A minibinder against a bacterial response regulatory domain

The starting design was a helical minibinder of 89 residues, seated against helices and nearby loops of its target, a bacterial response regulatory domain-containing protein.

Target sequence: MAKIAIVEDDLAIAQMYRLKFEAEGHKVEIAENGKLGLELCKQMKPDVVLLDLMMPEMNGDEMLEHMRSSDWGKHTKVIILTNVGEQEAPESLKKLGVTAFIVKAEMTPKQVSELVKQQVG

Starting binder sequence: SPARSARIVRLLFKIGRAVKKGNMSKKLRKLLSKLFIELLEDYSVDELVSALIEYFGLEDTKEIRRKVRKILLGYLKKIKDYFEKHENQ

The two are predicted to dock like this:
């Protein structure tokens, strides 16, 4: 059992991933933007964060910058799960310690789940 | 089939994401509206629920189908409302 935070503004997609991870025995919480995602992660202390890059209010790379500047979020495992191709992603992501970068069109939810399992054991 | 389910689900979410942004050109809006209508002509709600269950690798139980159906119907309503609101430009 792991604690998973999903930071994704398309709540239908987020809810579908929640159903999958809960069926696999994980505790899941959802935040719909980066600002709410920061607050969620600070309180929940998740084992892994699935983080979309393109969100209103605060996008995912901005959220990650804030996490890495904090004591509580410096080492949190973050998997980017986004529609944006890796070449279009901000270059700063490489310096922020991303566990994996997933383009949604390139990986199935089963493959995403397997990657998450590898990170949280 | 997993490939068919993936194609259906990815199209549905692509349309839904575009509608959520709400800032699409008239040309794109007409294209996505046509694709959405075709999707609903080709697949029933139950078939879309099944595609979602297969794509996400969920167990096909009565409880899971109920939860997925609720998520799907909410999503479909938002998409329908958007296209109906902008039907006459």
């Amino acid at each position: 059992m792991a604690k998973i935070a999903i930071v994704e503004d398309d709540l239908a997609i987020a809810q579908m991933y929640r159903l999958k991870f809960e069926a696999e025995g994980h505790k899941v919480e959802i935040a719909e933007n980066g600002k709410l995602g920061l607050e969620l992660c600070k309180q929940m202390k998740p084992d892994v964060v699935l983080l979309d890059l393109m969100m209103p209010e605060m996008n995912g790379d901005e959220m990650l910058e804030h996490m890495r500047s904090s004591d509580w979020g410096k080492h949190t495992k973050v998997i980017i799960l986004t529609n944006v191709g890796e070449q279009e992603a901000p270059e700063s992501l490489k310096k922020l310690g991303v566990t994996a970068f997933i383009v949604k069109a390139e990986m199935t939810p089963k493959q995403v789940s397997e990657l998450v399992k590898q990170q949280v054991g | 089939s997993p490939a068919r389910s993936a194609r259906i689900v990815r199209l549905l979410f692509k349309i839904g994401r575009a509608v959520k942004k709400g800032n699409m050109s008239k040309k794109l809006r007409k294209l996505l509206s046509k694709l959405f209508i075709e999707l609903l002509e080709d697949y029933s709600v139950d078939e879309l629920v099944s595609a979602l269950i297969e794509y996400f690798g969920l167990e096909d139980t009565k409880e899971i189908r109920r939860k997925v159906r609720k998520i799907l119907l909410g999503y479909l309503k938002k998409i329908k409302d958007y296209f109906e609101k902008h039907e006459n430009q």

The binder's first helix lay near the target's acidic Asp9 and Asp10, with binder Phe13 resting on target Ile13. Its third and fourth helices, and the loop between them, gathered around the target's Met16, Leu19 and Lys20. All structures here were predicted by computer, and all outcomes were calculated from their interfaces rather than measured.

Each variant was made from the current lead, initially the starting design, and compared with it. Mutations were always in the binder.

The first mutation was Leu52 to Ile, in the third helix, where leucine rested on target Met16. The modelled interface deteriorated. Isoleucine still reached Met16, but branching next to the backbone may have made it fit less well.

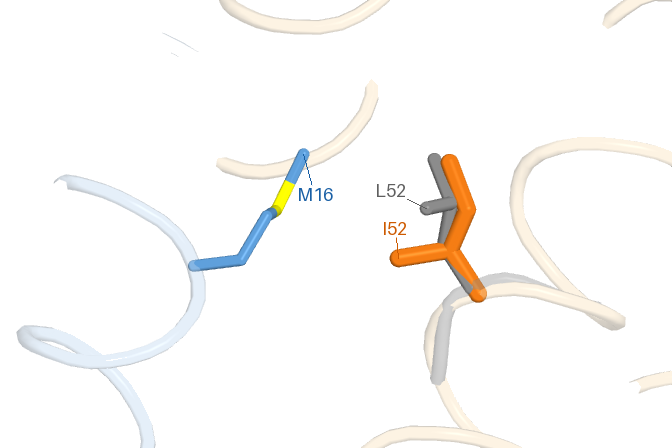
Leu52 to Ile, with the old side chain in gray, the new one in orange and target Met16 in blue. Throughout, dashed lines are the polar contacts of just the one model drawn; the description keeps to bonds found in a majority of the models.

In the fourth helix, Ile71 to Phe replaced a side chain nestled among target Ala12, Gln15 and Met16. The predicted interface deteriorated sharply. Phenylalanine only grazed Met16, suggesting that its ring could not occupy the same space.

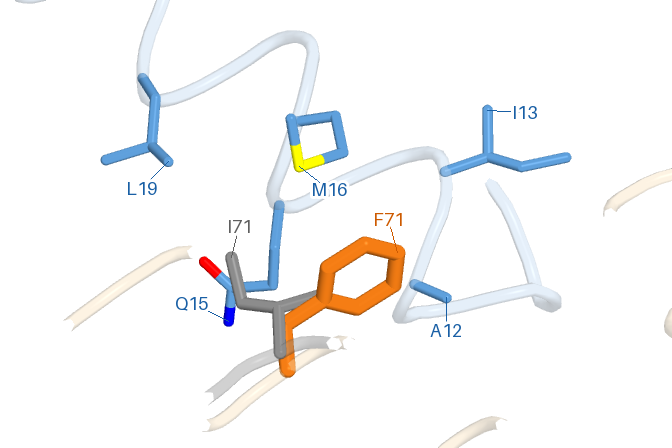
Ile71 to Phe, with target Ala12, Gln15 and Met16.

Arg17 to Lys and Lys20 to Asp changed first-helix residues that touched target Asn83 and Asp9, respectively. Together they made the modelled interface deteriorate. Lys17 formed salt bridges with target Glu8, Asp9 and Asp52 but approached target Lys104, while Asp20 sat near target Asp9 and Asp10. Repulsion at either position may have outweighed the new attractions.

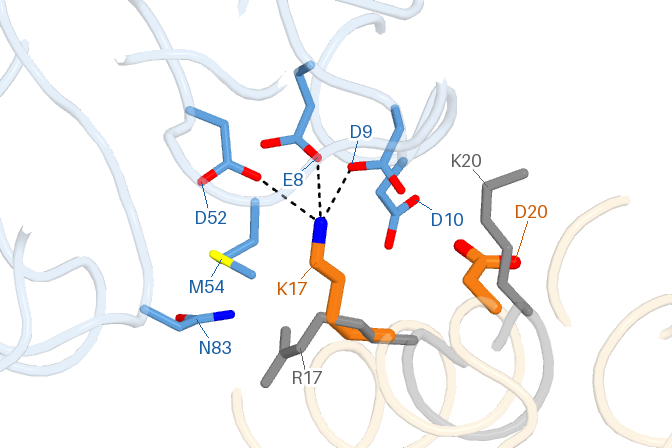
Arg17 to Lys and Lys20 to Asp, with target Glu8, Asp9, Asp10 and Asp52.

Leu58 to His altered a loop residue lying against target Leu19 and Lys20. A large deterioration followed in the model. Histidine kept both contacts and hydrogen-bonded to the backbone of target Met16, but binder Phe56 lost its backbone hydrogen bond to target Lys20. A polar ring probably replaced leucine's hydrophobic surface poorly.

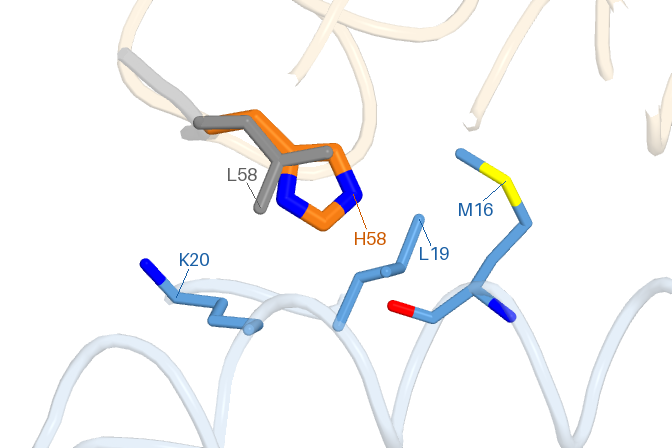
Leu58 to His, with target Met16, Leu19 and Lys20.

Leu58 to Ala shortened the same side chain over target Leu19 and Lys20. Again the modelled interface deteriorated greatly. Alanine made no lasting contact, and binder Leu52 came away from target Met16, so leucine's bulk may also have supported neighboring packing.

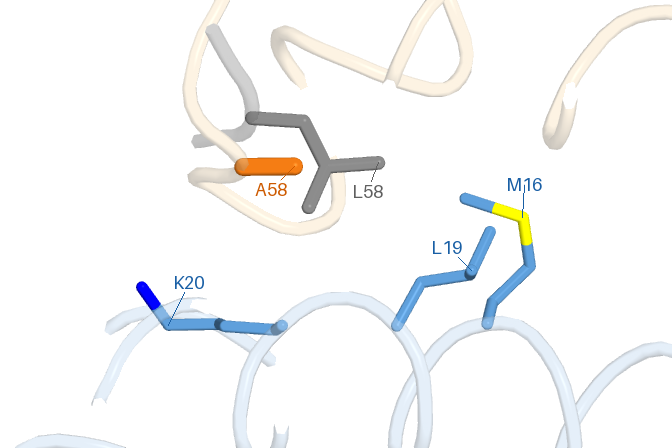
Leu58 to Ala, with target Met16, Leu19 and Lys20.

Arg10 to Met replaced a first-helix residue that touched target Ala105 and hydrogen-bonded to its backbone. The modelled interface was essentially unchanged. Methionine lay against Ala105 without the hydrogen bond, which was apparently dispensable.

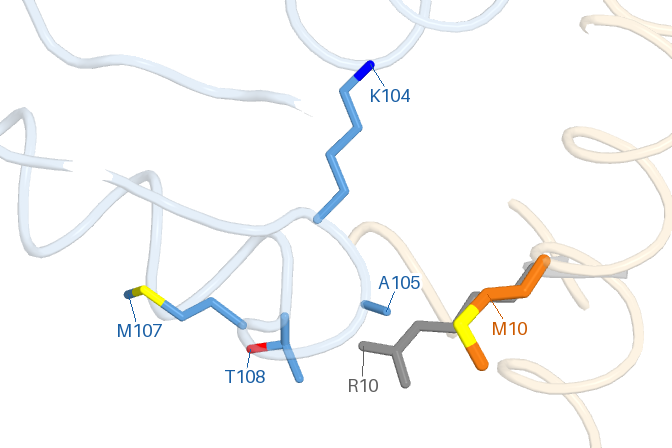
Arg10 to Met, with target Lys104 and Ala105.

Arg17 to Thr shortened the side chain that reached target Asn83. The modelled interface improved, and this variant became the current lead. Threonine only brushed target Asp10, Ile13 and Asn83, contacts that did not explain the gain.

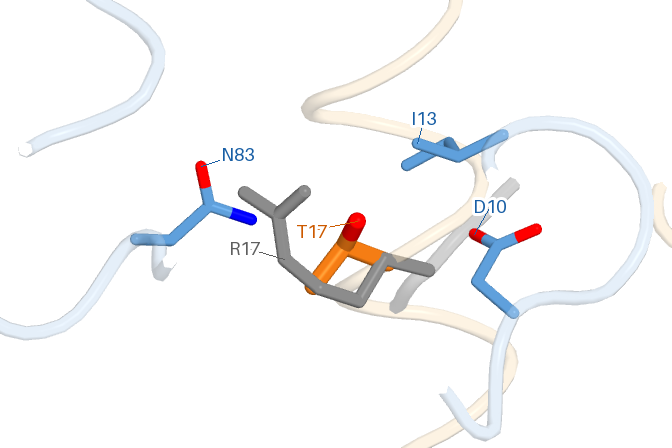
Arg17 to Thr, with target Asp10, Ile13 and Asn83.

Arg10 to Trp put a large ring where arginine bonded to the backbone of target Ala105. The predicted interface held about level. Tryptophan leaned on Ala105, another sign that this position tolerated varied chemistry.

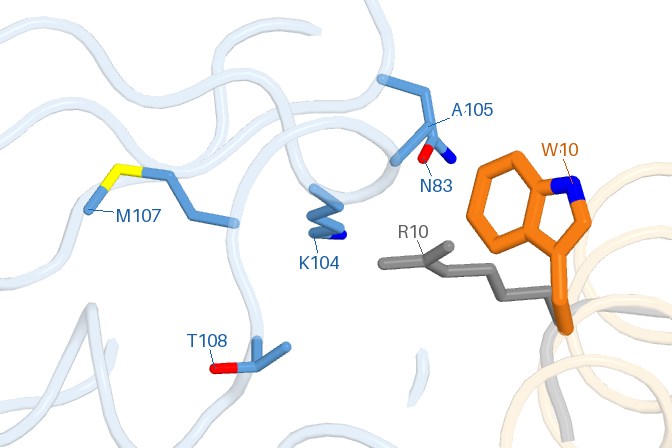
Arg10 to Trp, with target Lys104 and Ala105.

Leu52 to Val placed a smaller side chain at a contact with target Met16. This made the modelled interface deteriorate. Valine still touched Met16, but binder Ile71 lost a contact with target Leu19 present in the current lead. Like isoleucine, valine branches near the backbone, a shape that seemed ill suited here.

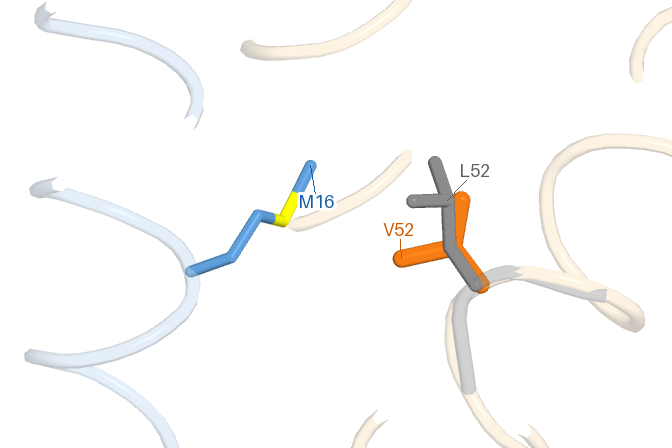
Leu52 to Val, with target Met16.

Thr17 to Arg, at a light contact with target Asp10, Ile13 and Asn83, came with Val68 to Ile, at a fourth-helix contact with target Met16. The modelled interface deteriorated. Arginine skimmed Asp10 and Asn83, Ile68 stayed on Met16, and binder Ile71 lost target Leu19. Reversing the earlier gain at position 17 probably contributed, leaving the effect of Ile68 uncertain.

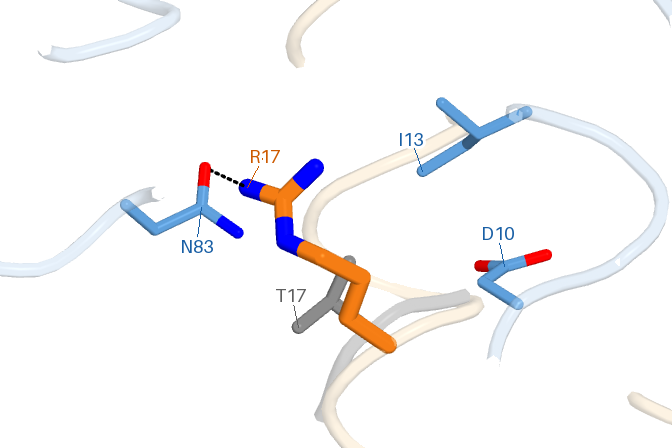
Thr17 to Arg, with target Asp10, Ile13 and Asn83.

Arg10 to Tyr and Gly16 to Arg changed the first helix, where arginine bonded to target Ala105 and glycine grazed target Asp10. The result was a deterioration in the model. Tyr10 made little contact, and binder Ile71 lost target Leu19, although salt bridges formed from Arg16 to target Asp10 and from binder Lys20 to target Glu8 and Asp9. Since position 10 had been tolerant, Arg16 was the likelier cause, though it was not isolated.

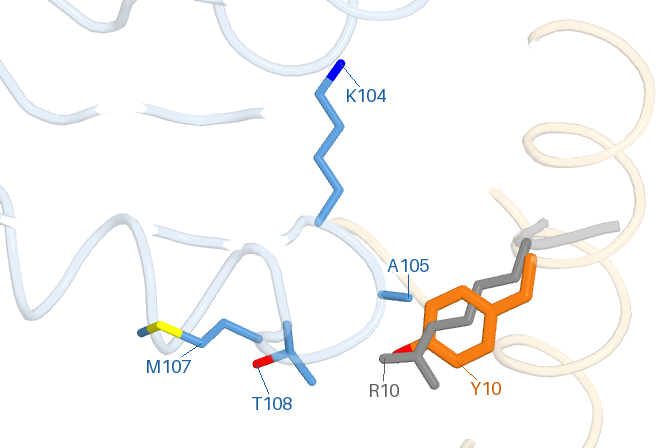
Arg10 to Tyr, with target Lys104 and Ala105.

Gly16 to Arg, beside target Asp10, was next paired with Val68 to Asn, where valine met target Met16. The modelled interface deteriorated severely, and the binder could not be placed reliably. A polar amide against methionine may have been costly, but either mutation could have contributed.

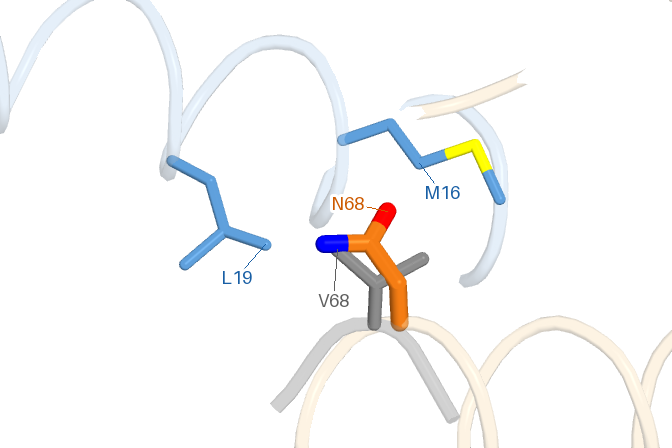
Val68 to Asn, with target Met16 and Leu19.

Ile71 to Leu reshaped the side chain that spanned target Ala12, Gln15, Met16 and Leu19. In the prediction, the interface deteriorated. Leucine retained only Gln15, suggesting that shape mattered even at equal size.

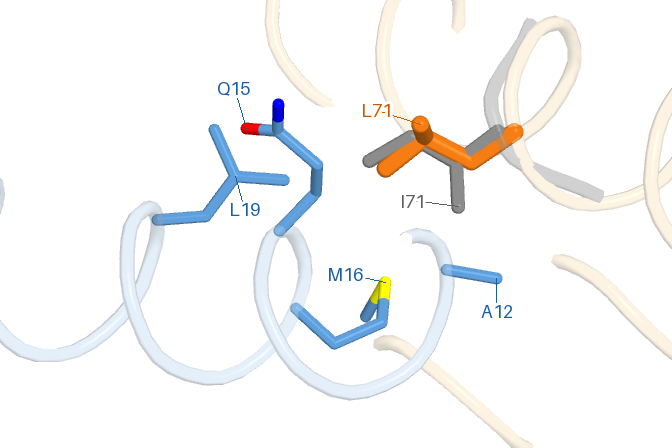
Ile71 to Leu, with target Ala12, Gln15, Met16 and Leu19.

Tyr55 to Val and Phe56 to Gln replaced neighboring rings in the third helix. Both had touched target Pro109, and Phe56 had also covered target Met16 and Tyr17. The modelled interface deteriorated greatly, with no dependable arrangement of the chains. Lost aromatic packing was a plausible cause, though the mutations could not be judged separately.

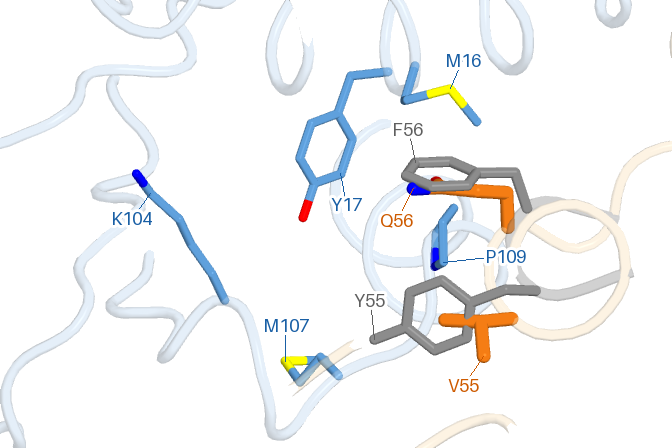
Tyr55 to Val and Phe56 to Gln, with target Met16, Tyr17 and Pro109.

Leu58 to Val, over target Leu19 and Lys20, accompanied Ile71 to Ala, over target Ala12, Gln15, Met16 and Leu19. The predicted deterioration was large. Val58 kept its partners, but Ala71 reached only Ala12 and Gln15, and binder Tyr75 lost its hydrogen bond to target Asp10. Together the smaller side chains probably covered the target helix too thinly.

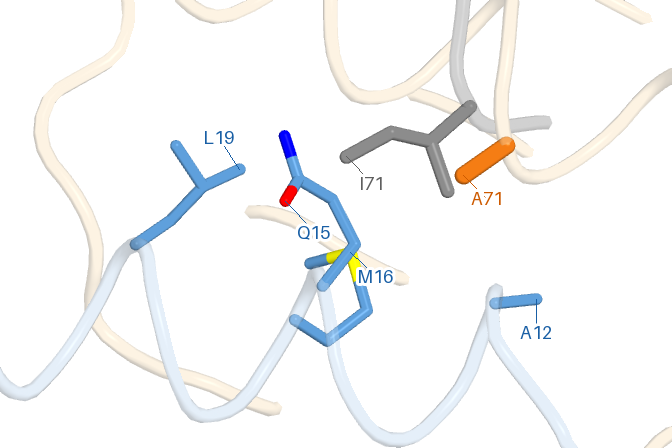
Ile71 to Ala, with target Ala12, Gln15, Met16 and Leu19.

Leu58 to Gln brought an amide to the loop's contact with target Leu19 and Lys20. The modelled interface deteriorated steeply, even though glutamine kept both contacts and hydrogen-bonded to the Leu19 backbone. As with histidine, a hydrogen bond seemed poor compensation for leucine's nonpolar surface.

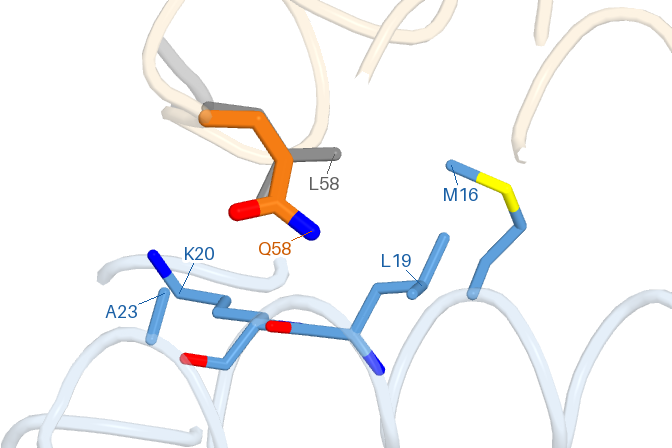
Leu58 to Gln, with target Leu19 and Lys20.

Gly57 to Asp added a side chain to the same loop, where glycine had scarcely met target Lys20. This improved the modelled interface, and the variant became the current lead, retaining Thr17. Asp57 formed a salt bridge with target Lys20, took over the backbone hydrogen bond to it from binder Phe56, and touched target Lys110. A negative charge probably suited these lysines.

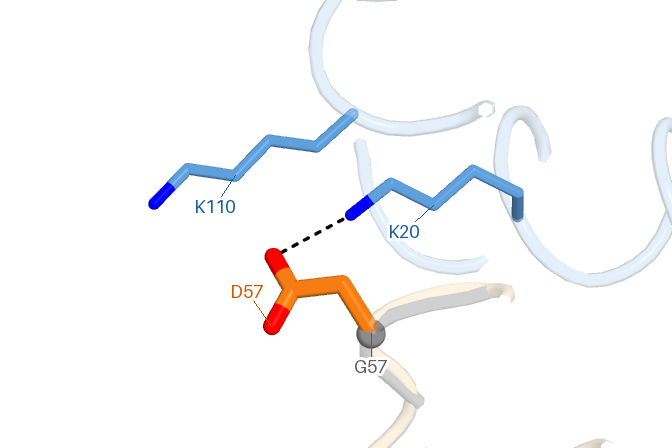
Gly57 to Asp, with target Lys20 and Lys110.

Gly16 to Ser introduced a small polar side chain where glycine grazed target Asp10. The predicted interface deteriorated. Serine hydrogen-bonded to Asp10, while binder Thr17 switched its hydrogen bond from that residue to target Asn83. Any side chain at position 16 may have disturbed how the helix sat.

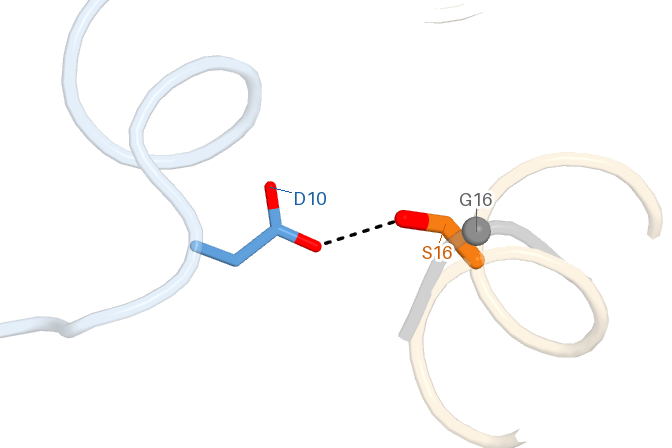
Gly16 to Ser, with target Asp10.

Binder Lys20 to Thr, at a contact with target Asp9, came with Leu28 to Glu, in the second helix and without steady target contact. The modelled interface improved, and both were kept. Thr20 still touched Asp9, and Glu28 found no lasting target partner. Backbone hydrogen bonds formed from binder Thr17 to target Asp10 and from binder Phe56 to target Lys20. The binder may have settled more snugly, but neither mutation could be credited alone.

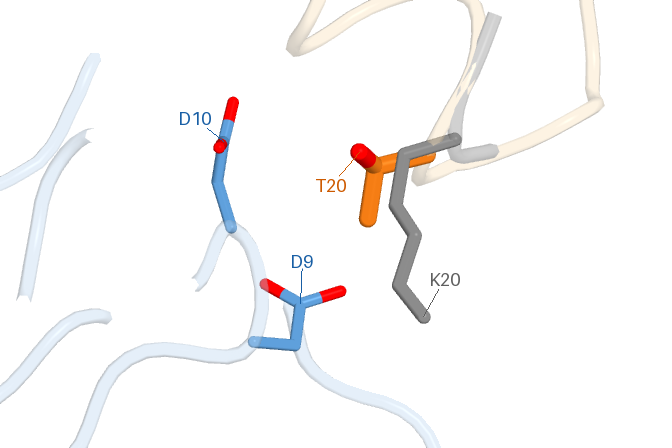
Binder Lys20 to Thr, with target Asp9 and Asp10.

That variant was the best overall, carrying Arg17 to Thr, Lys20 to Thr, Leu28 to Glu and Gly57 to Asp. Its interface was confidently predicted and greatly improved over the start.

Final binder sequence: SPARSARIVRLLFKIGTAVTKGNMSKKERKLLSKLFIELLEDYSVDELVSALIEYFDLEDTKEIRRKVRKILLGYLKKIKDYFEKHENQ

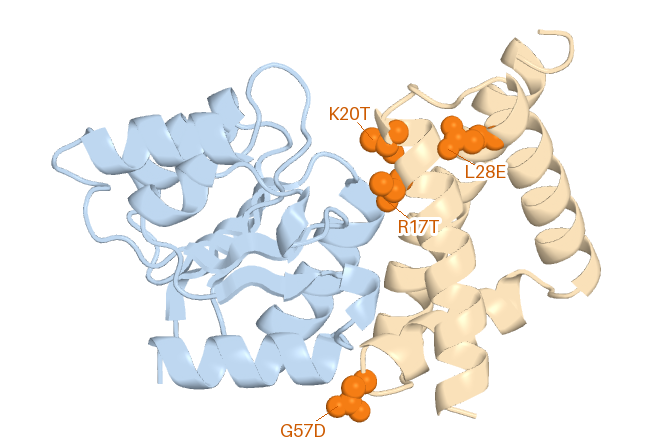
The final complex, with the target in pale blue, the binder in pale orange and side chains that differ from the start as orange spheres.

Above all, the predictions favored closely fitted hydrophobic packing around target Met16 and Leu19. On the binder, that meant leucine at 52 and 58 and isoleucine at 71, where even isomers at 52 and 71 fell short. Val68, Tyr55 and Phe56 also appeared worth keeping, although they were changed only in paired mutations.

Around that core, the predictions favored binder aspartate at 57 facing the target's lysines, and glycine at 16 and threonine at 17 beside its acidic loop. Thr20 and Glu28 were favored as a pair, while position 10 accepted arginine, methionine or tryptophan. Binder Lys21, which formed salt bridges with target Asp9 and Asp52 in the final model, was never varied, nor were binder Phe13 and Tyr75. The predictions argued against polar or very small residues at 58, an aromatic ring at 71, and giving up hydrophobic fit for an extra hydrogen bond.